User: A tyrosine sits on a strand in this binding site, alongside a helix of mixed oily and polar residues. The target is a HicB family antitoxin from a type II toxin-antitoxin system of Cytophagales, and the binder is a nanobody.

Target: MEKKHPEEHIKINRTKSERRFQAELRLVSFKDGEFFMNYIPSLNLTGYGDTDEEARHMLMDIVLKDYIDNLMHLPESDLYIELRQYGWVRKPFLTKQLRNIQFLDTNTIKDTFNLPAETVIEEKYVTA

Starting binder: EVQLLESGGGLVQPGGSLRLSCAASGFVLLLNQMSWVRQAPGKGPEWVSGIVNSGGYTYYAASVKGRFTISRDNSKNTLYLQMNSLRAEDTAVYYCARGPFPESGFGNVPRGQGTLVTVSS

This is the structural model for those sequences.
């Protein structure tokens, strides 16, 4: 059974006076033992906490922002190499835009985090 | 190639202190979340502490909160764990690890050989 899912997007604008990263990213959330987890598979970033809200804050307001800041200070070639390892490729003729050619399904996420098969994984898309 | 080398373990009395180090190579520490995980004899792995990319946010397991401090020096590609007020139950092999760390997911994460901490009177 195949399920359609929204596409993730990254758009990068770098000028001498501005570095701008815009994205629509898949975020999954689940409980692992005593921790709540929020995870962005396409950047391999997590937030965790005693509540879902704490995990979301850690991921979105701390981890992701810090990652973007560091990423956007890399030399241009290193930036695209870093993103390529997670499946991000530049679009033909729209080279400031990237699409992701990888998708970690829920079973793969459960295997990655050694989660019980019955674990409920919630999915949403977030703007960054 | 990713390599992680833990050091700084040893034999210490209860109430003592140790500082663990993890030398990282083959990846940019500044772009990676990092953790310490420990495994006591006969038990499964236990997540101890985590730190975000730049080091501005740290998180600890309840069992070590207030006693252990994780830190990183990105210019040296090195992760640290300062362990104070050590107890017998802290006896374990300590590993540093790269990437996301749910409590139960440690087994699939690349890690070093570990460094043994023994807390005994």
């Amino acid at each position: 059974m195949e399920k359609k899912h929204p596409e993730e997007h990254i758009k990068i604008n770098r000028t001498k006076s501005e570095r701008r990263f815009q994205a629509e990213l898949r975020l999954v959330s689940f409980k692992d033992g005593e921790f709540f987890m929020n995870y962005i598979p396409s950047l391999n970033l997590t937030g965790y906490g005693d509540t879902d809200e704490e995990a979301r804050h850690m991921l979105m307001d701390i981890v992701l922002k810090d990652y973007i800041d560091n990423l956007m200070h890399l030399p241009e070639s290193d930036l695209y190499i870093e993103l390529r390892q997670y499946g991000w490729v530049r679009k033909p003729f729209l080279t400031k835009q990237l699409r992701n050619i990888q998708f970690l399904d829920t079973n793969t996420i459960k295997d990655t985090f050694n989660l019980p098969a019955e674990t409920v994984i919630e999915e949403k898309y977030v703007t960054a | 190639e990713v390599q992680l080398l833990e050091s700084g373990g040893g034999l210490v009395q209860p109430g003592g202190s140790l500082r663990l180090s993890c030398a990282a190579s083959g990846f940019v520490l500044l772009l990676n979340q990092m953790s310490w995980v420990r495994q006591a004899p006969g038990k499964g792995p236990e997540w101890v502490s985590g730190i975000v990319n730049s080091g501005g946010y740290t998180y600890y397991a309840a069992s070590v909160k207030g006693r252990f401090t994780i830190s990183r020096d990105n210019s040296k590609n090195t992760l640290y764990l300062q362990m104070n007020s050590l107890r017998a139950e802290d006896t374990a092999v300590y590993y540093c690890a790269r990437g996301p760390f749910p409590e139960s997911g440690f087994g699939n994460v690349p890690r070093g050989q570990g460094t043994l901490v023994t807390v005994s009177s």

How should I read the comparisons?

Model: Every structure and outcome here is a computer prediction, with no binding measured. Residues are numbered sequentially along each chain, not by an antibody scheme. Mutations are always in the binder, and each trial builds on the running best.

User: Does G105P make a better binder? This CDR3 glycine only grazes target T112.

Model: No, a worse one is predicted. Proline rests against target L104, but may restrict a loop that needs glycine's flexibility.

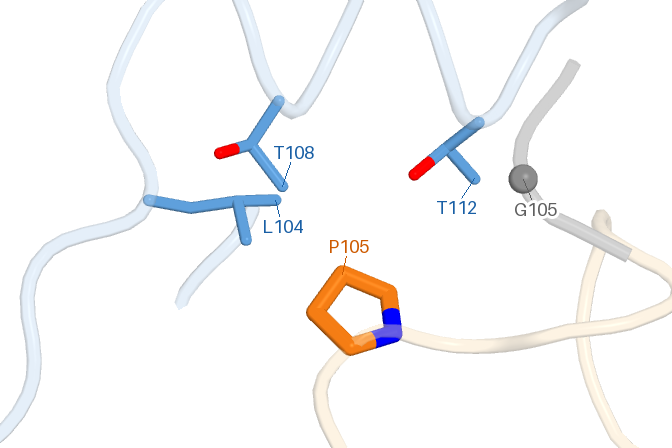
G105P near target L104, T108 and T112, with the old binder overlaid on the new pose: old side chain gray, new orange, target blue. In every panel, a dashed line is a polar contact in that particular model; the description keeps to bonds found in a majority of the models.

User: True or false: G50D/P100G/S104R would favor binding. G50 in CDR2 brushes target Y48; in CDR3, P100 lies against target T46 and F113, while S104 has no steady partner.

Model: True, as modelled, and this becomes the running best. D50 hydrogen-bonds to target Y48, G100 keeps only faint contact, and R104 forms a salt bridge with target D32 while touching N114, L115 and P116. Either new polar link could help, but this trial cannot separate them.

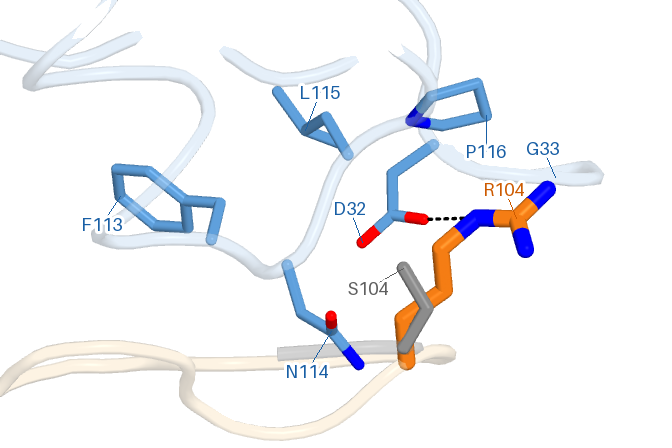
S104R with target D32, N114, L115 and P116.

User: Is N53K/G107H/N108H an upgrade? N53 in CDR2 touches target D66, while G107 and N108 in CDR3 pair backbone to backbone with target T112 and D111.

Model: No, a large predicted downgrade. K53 still touches target D66 and H107 meets target N114, but both backbone hydrogen bonds vanish. The histidines may disturb that close pairing.

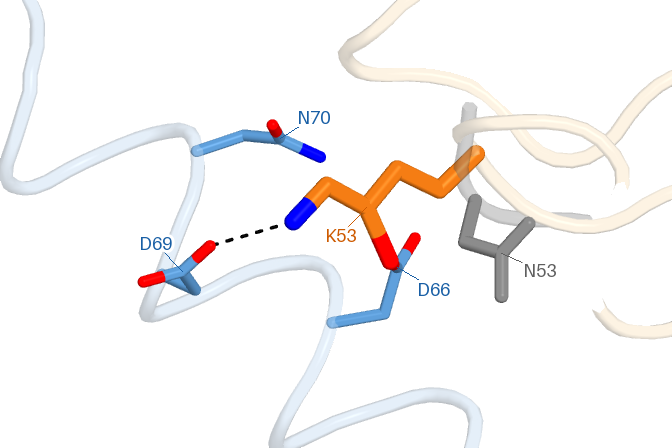
N53K with target D66, D69 and N70.

User: Does Y59W improve the binder? This CDR2 tyrosine leans on target Y48 and M58.

Model: No, it is predicted to be worse. Tryptophan additionally reaches target I62, but binder R104 loses target L115. Perhaps the larger ring shifts the fit.

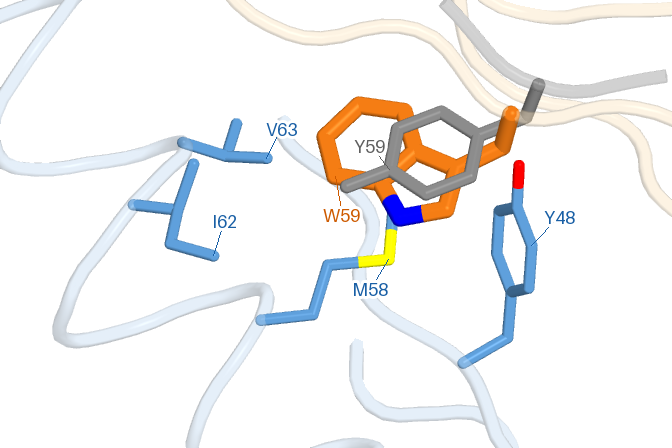
Y59W with target Y48, M58 and I62.

User: True or false: Y57W/G99H/G100Y would favor binding. Y57 in CDR2 contacts target I62; the CDR3 glycines skim target N44, T46 and F113.

Model: False; it is expected to disfavor binding. W57 keeps its partner, H99 nestles among target Y39, N44 and F113 and hydrogen-bonds to T46, and Y100 finds no lasting contact. Binder G107 loses its backbone bond, suggesting that the added bulk displaces CDR3.

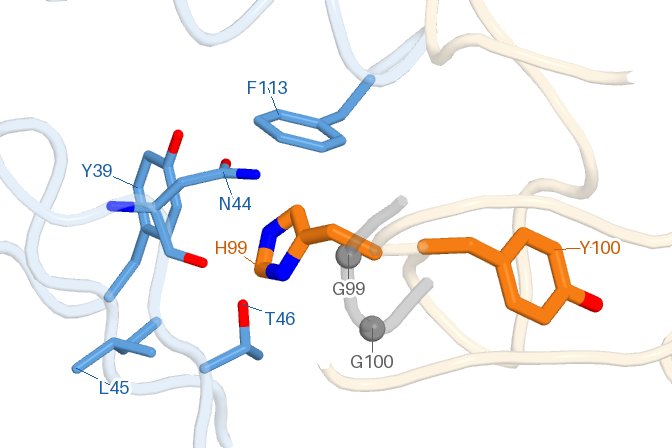
G99H/G100Y with target Y39, N44, T46 and F113.

User: Is D50E/S54D/Y57D, all in CDR2, an upgrade? D50 bonds to target Y48, S54 brushes target D66 and N70, and Y57 rests on target I62.

Model: No, more of a sidegrade in the prediction. E50 preserves the hydrogen bond, so either acid seems able to reach. D54 has no steady contact, and D57 scarcely meets target I62.

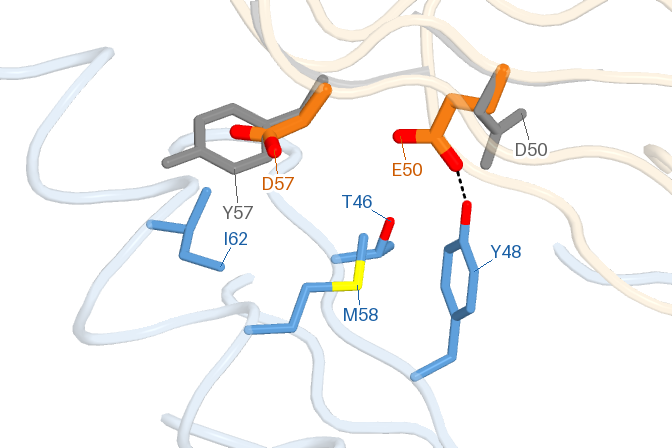
D50E/Y57D with target Y48, M58 and I62.

User: Does F27S/V52K/N53H make a better binder? F27 in CDR1 grazes target Q85; V52 and N53 in CDR2 touch target V63 and D66.

Model: No, a far worse one is predicted. S27 skims target L74, H53 keeps its partner, and K52 adds a hydrogen bond to target Y48. Placing lysine's charge against the target's oily V63 may be costly, though no mutation is isolated.

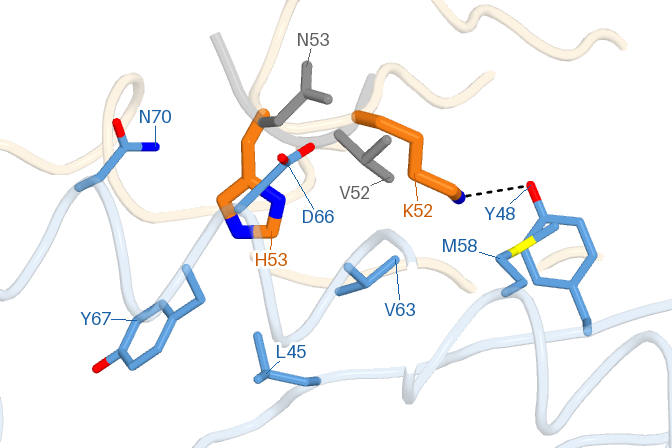
V52K/N53H with target Y48, V63 and D66.

User: True or false: N32Y would favor binding. This CDR1 asparagine hydrogen-bonds to target Y86.

Model: False; computed binding suffers. Tyrosine bonds to target E82 instead, and binder E103 ends up near the like-charged target D32. The lost bond and the repulsion could both contribute.

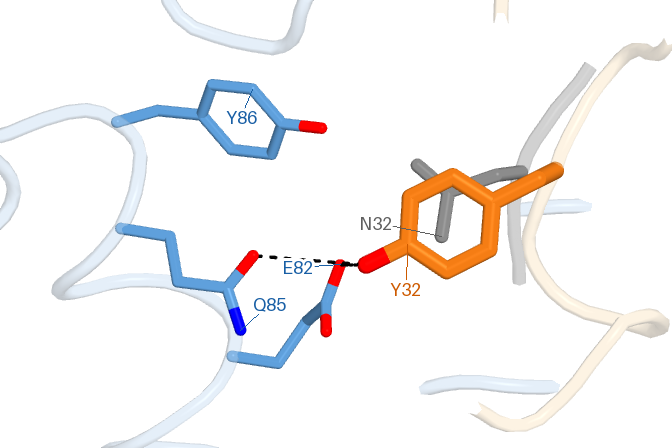
N32Y with target E82, Q85 and Y86.

User: Is E103G an upgrade? This CDR3 glutamate lies against target D32 and F35.

Model: Yes, a predicted upgrade, and it is carried forward. Glycine hardly touches either residue, while the binder's framework W47 now meets target F35. Removing an acid beside another acid probably relieves repulsion.

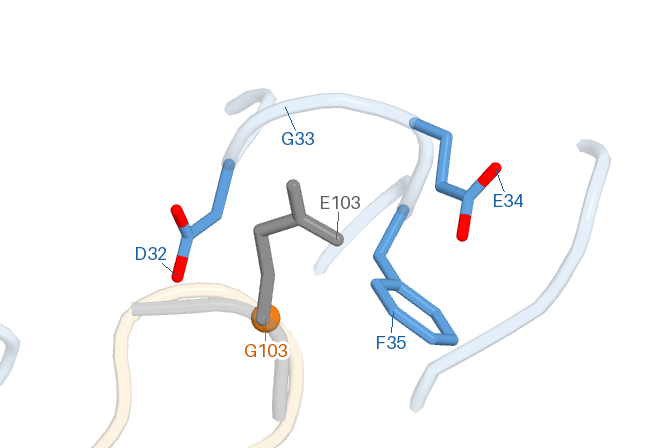
E103G with target D32, E34 and F35.

User: Does R104S improve the binder? The arginine has a salt bridge to target D32 and contacts target N114, L115 and P116.

Model: No, it is predicted to be about the same, so arginine stays. Serine hydrogen-bonds to target D32 and, through its backbone, N114, apparently making up for the salt bridge.

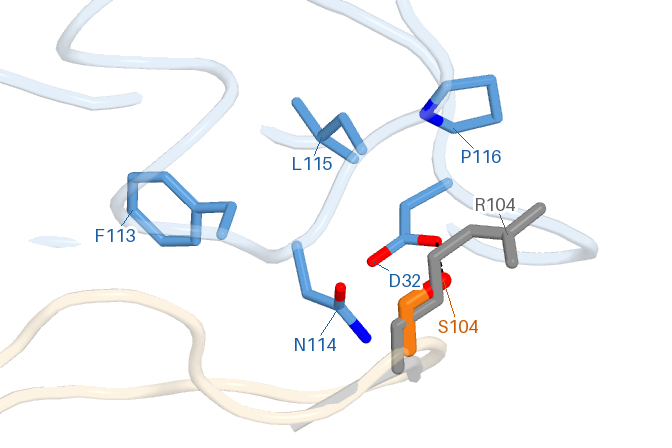
R104S with target D32, N114, L115 and P116.

User: True or false: Y59F/G99T/F106D would favor binding. Y59 touches target Y48 and M58; in CDR3, G99 grazes target N44, and F106 target T112 and N114.

Model: False; it is predicted to disfavor binding strongly. F59 keeps both partners, but T99 and D106 hold none, and binder W47 and F101 lose target F35 and T112, respectively. CDR3 may be reshaped, though the blame cannot be assigned.

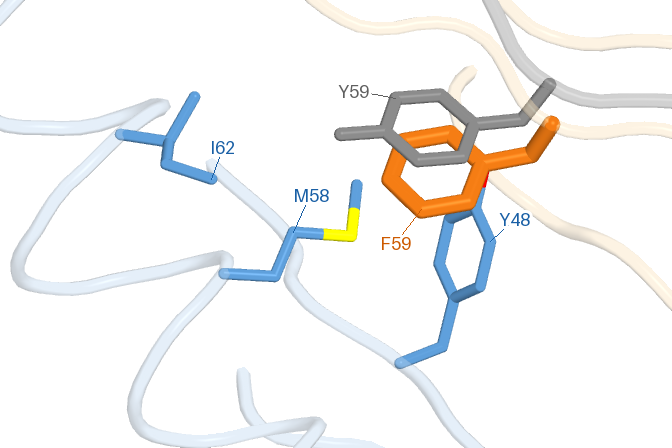
Y59F with target Y48, M58 and I62.

User: Is P102L an upgrade? This CDR3 proline sits among target F35, M37 and Y48.

Model: No, a modelled downgrade. Leucine keeps none of those contacts. Proline's compact, rigid ring likely fits this patch in a way that oiliness alone cannot.

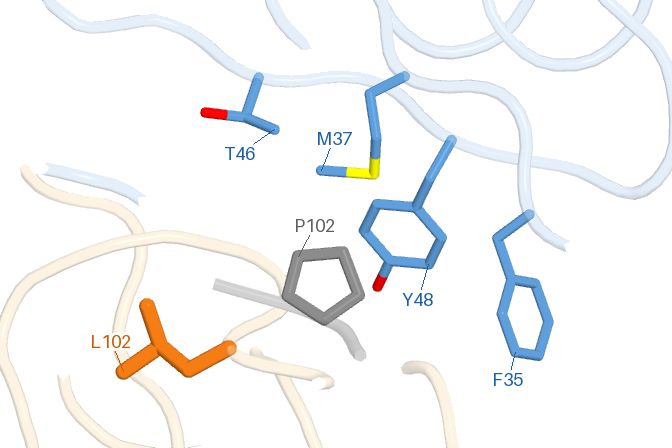
P102L with target F35, M37 and Y48.

User: Does D50G/V52S/R104S make a better binder? D50 bonds to target Y48, V52 touches target V63 and D66, and R104 pairs with target D32.

Model: No, a worse one is expected. S104 still bonds to target D32, but G50 and S52 make only glancing contacts. Since R104S alone changes little, the CDR2 losses are the likelier cause.

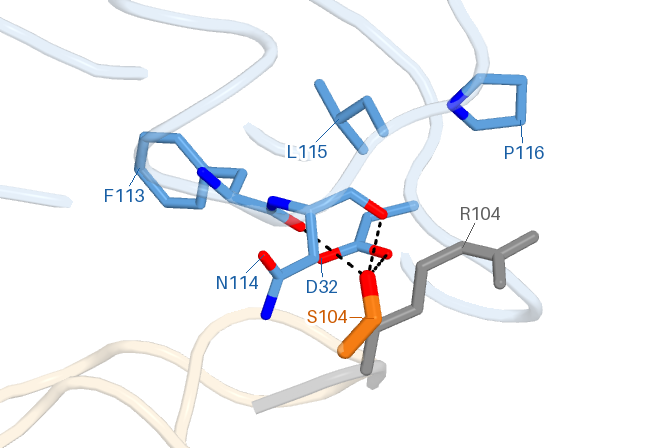
R104S with target D32, F113 and N114.

User: True or false: N32H would favor binding. The asparagine still bonds to target Y86.

Model: False; predicted binding is essentially unaffected, and the running best stands. Histidine touches target Y86 and bonds to both it and E82. The contacts do not explain why this brings no gain.

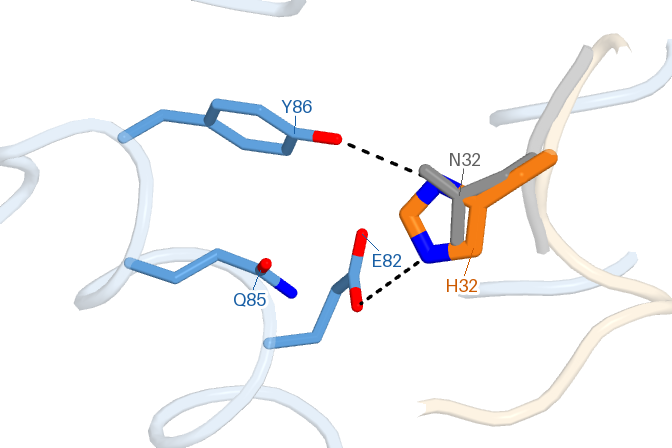
N32H with target E82, Q85 and Y86.

User: Is N32H/G100L/R104S an upgrade? N32 bonds to target Y86, G100's backbone to target T46, and R104 pairs with target D32.

Model: Yes, a predicted upgrade and the new running best. H32 bonds to target E82 and Y86, S104 to target D32 and N114, and L100 settles against target T46 and Y48. The other two mutations are neutral singly, which points to leucine filling space over the strand, although they may cooperate with it.

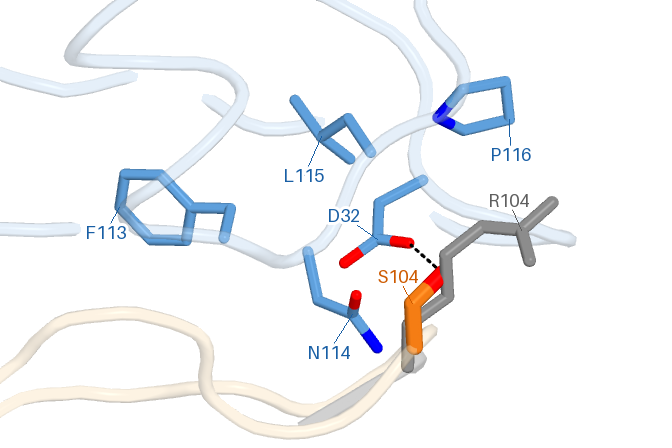
R104S with target D32, F113 and N114.

User: Does S54Y improve the binder? This CDR2 serine now hydrogen-bonds to target D66 and N70.

Model: No, it is predicted to be worse. Only the backbone bond to target D66 survives, probably because tyrosine carries its hydroxyl too far out.

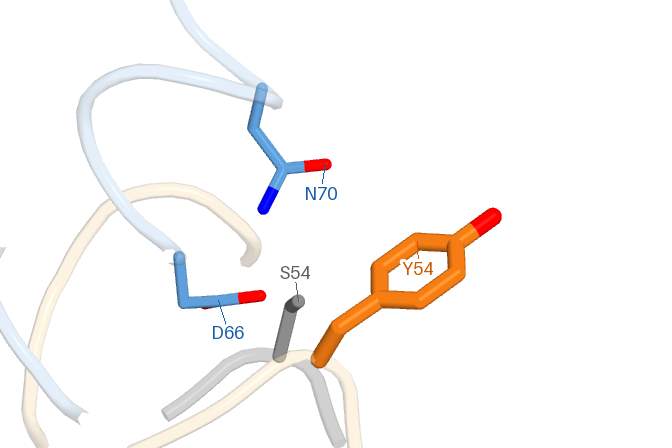
S54Y with target D66 and N70.

User: Which design ranks highest overall?

Model: The one carrying N32H/G50D/P100L/E103G relative to the start, with position 104 back at serine. It is predicted to bind far better than the start, and its interface is modelled with confidence.

Final binder: EVQLLESGGGLVQPGGSLRLSCAASGFVLLLHQMSWVRQAPGKGPEWVSDIVNSGGYTYYAASVKGRFTISRDNSKNTLYLQMNSLRAEDTAVYYCARGLFPGSGFGNVPRGQGTLVTVSS

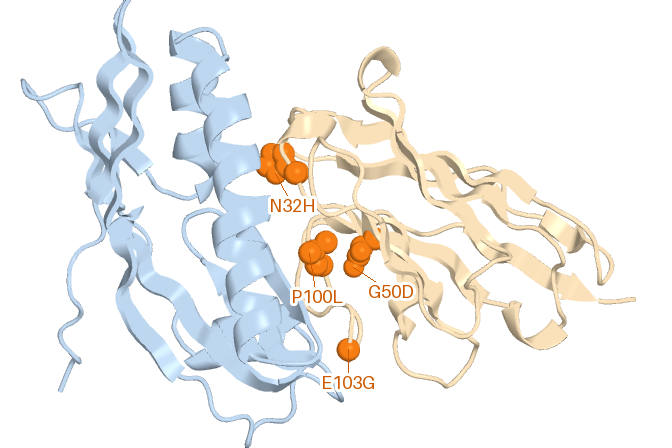
The final complex, target pale blue and binder pale orange, with side chains that differ from the start as orange spheres.

User: What does this target want from a binder?

Model: The predictions favor surrounding the target's strand tyrosine, Y48, with an acid at binder position 50, tyrosine at 59, leucine at 100 and proline at 102. Along the target's helix, they favor a small oily residue at binder 52 and a short hydrogen-bonding one at 54. Binder 32 can be asparagine or histidine, reaching target Y86. Near target D32, glycine suits binder 103, and either serine or arginine suits 104.

They argue against an acid at binder 103, and against larger rings at 32, 54 or 59, leucine at 102 or proline at 105. Less certainly, because those mutations come in groups, they favor keeping binder 52 uncharged, 99 small, and 107 and 108 free to pair with the target's backbone.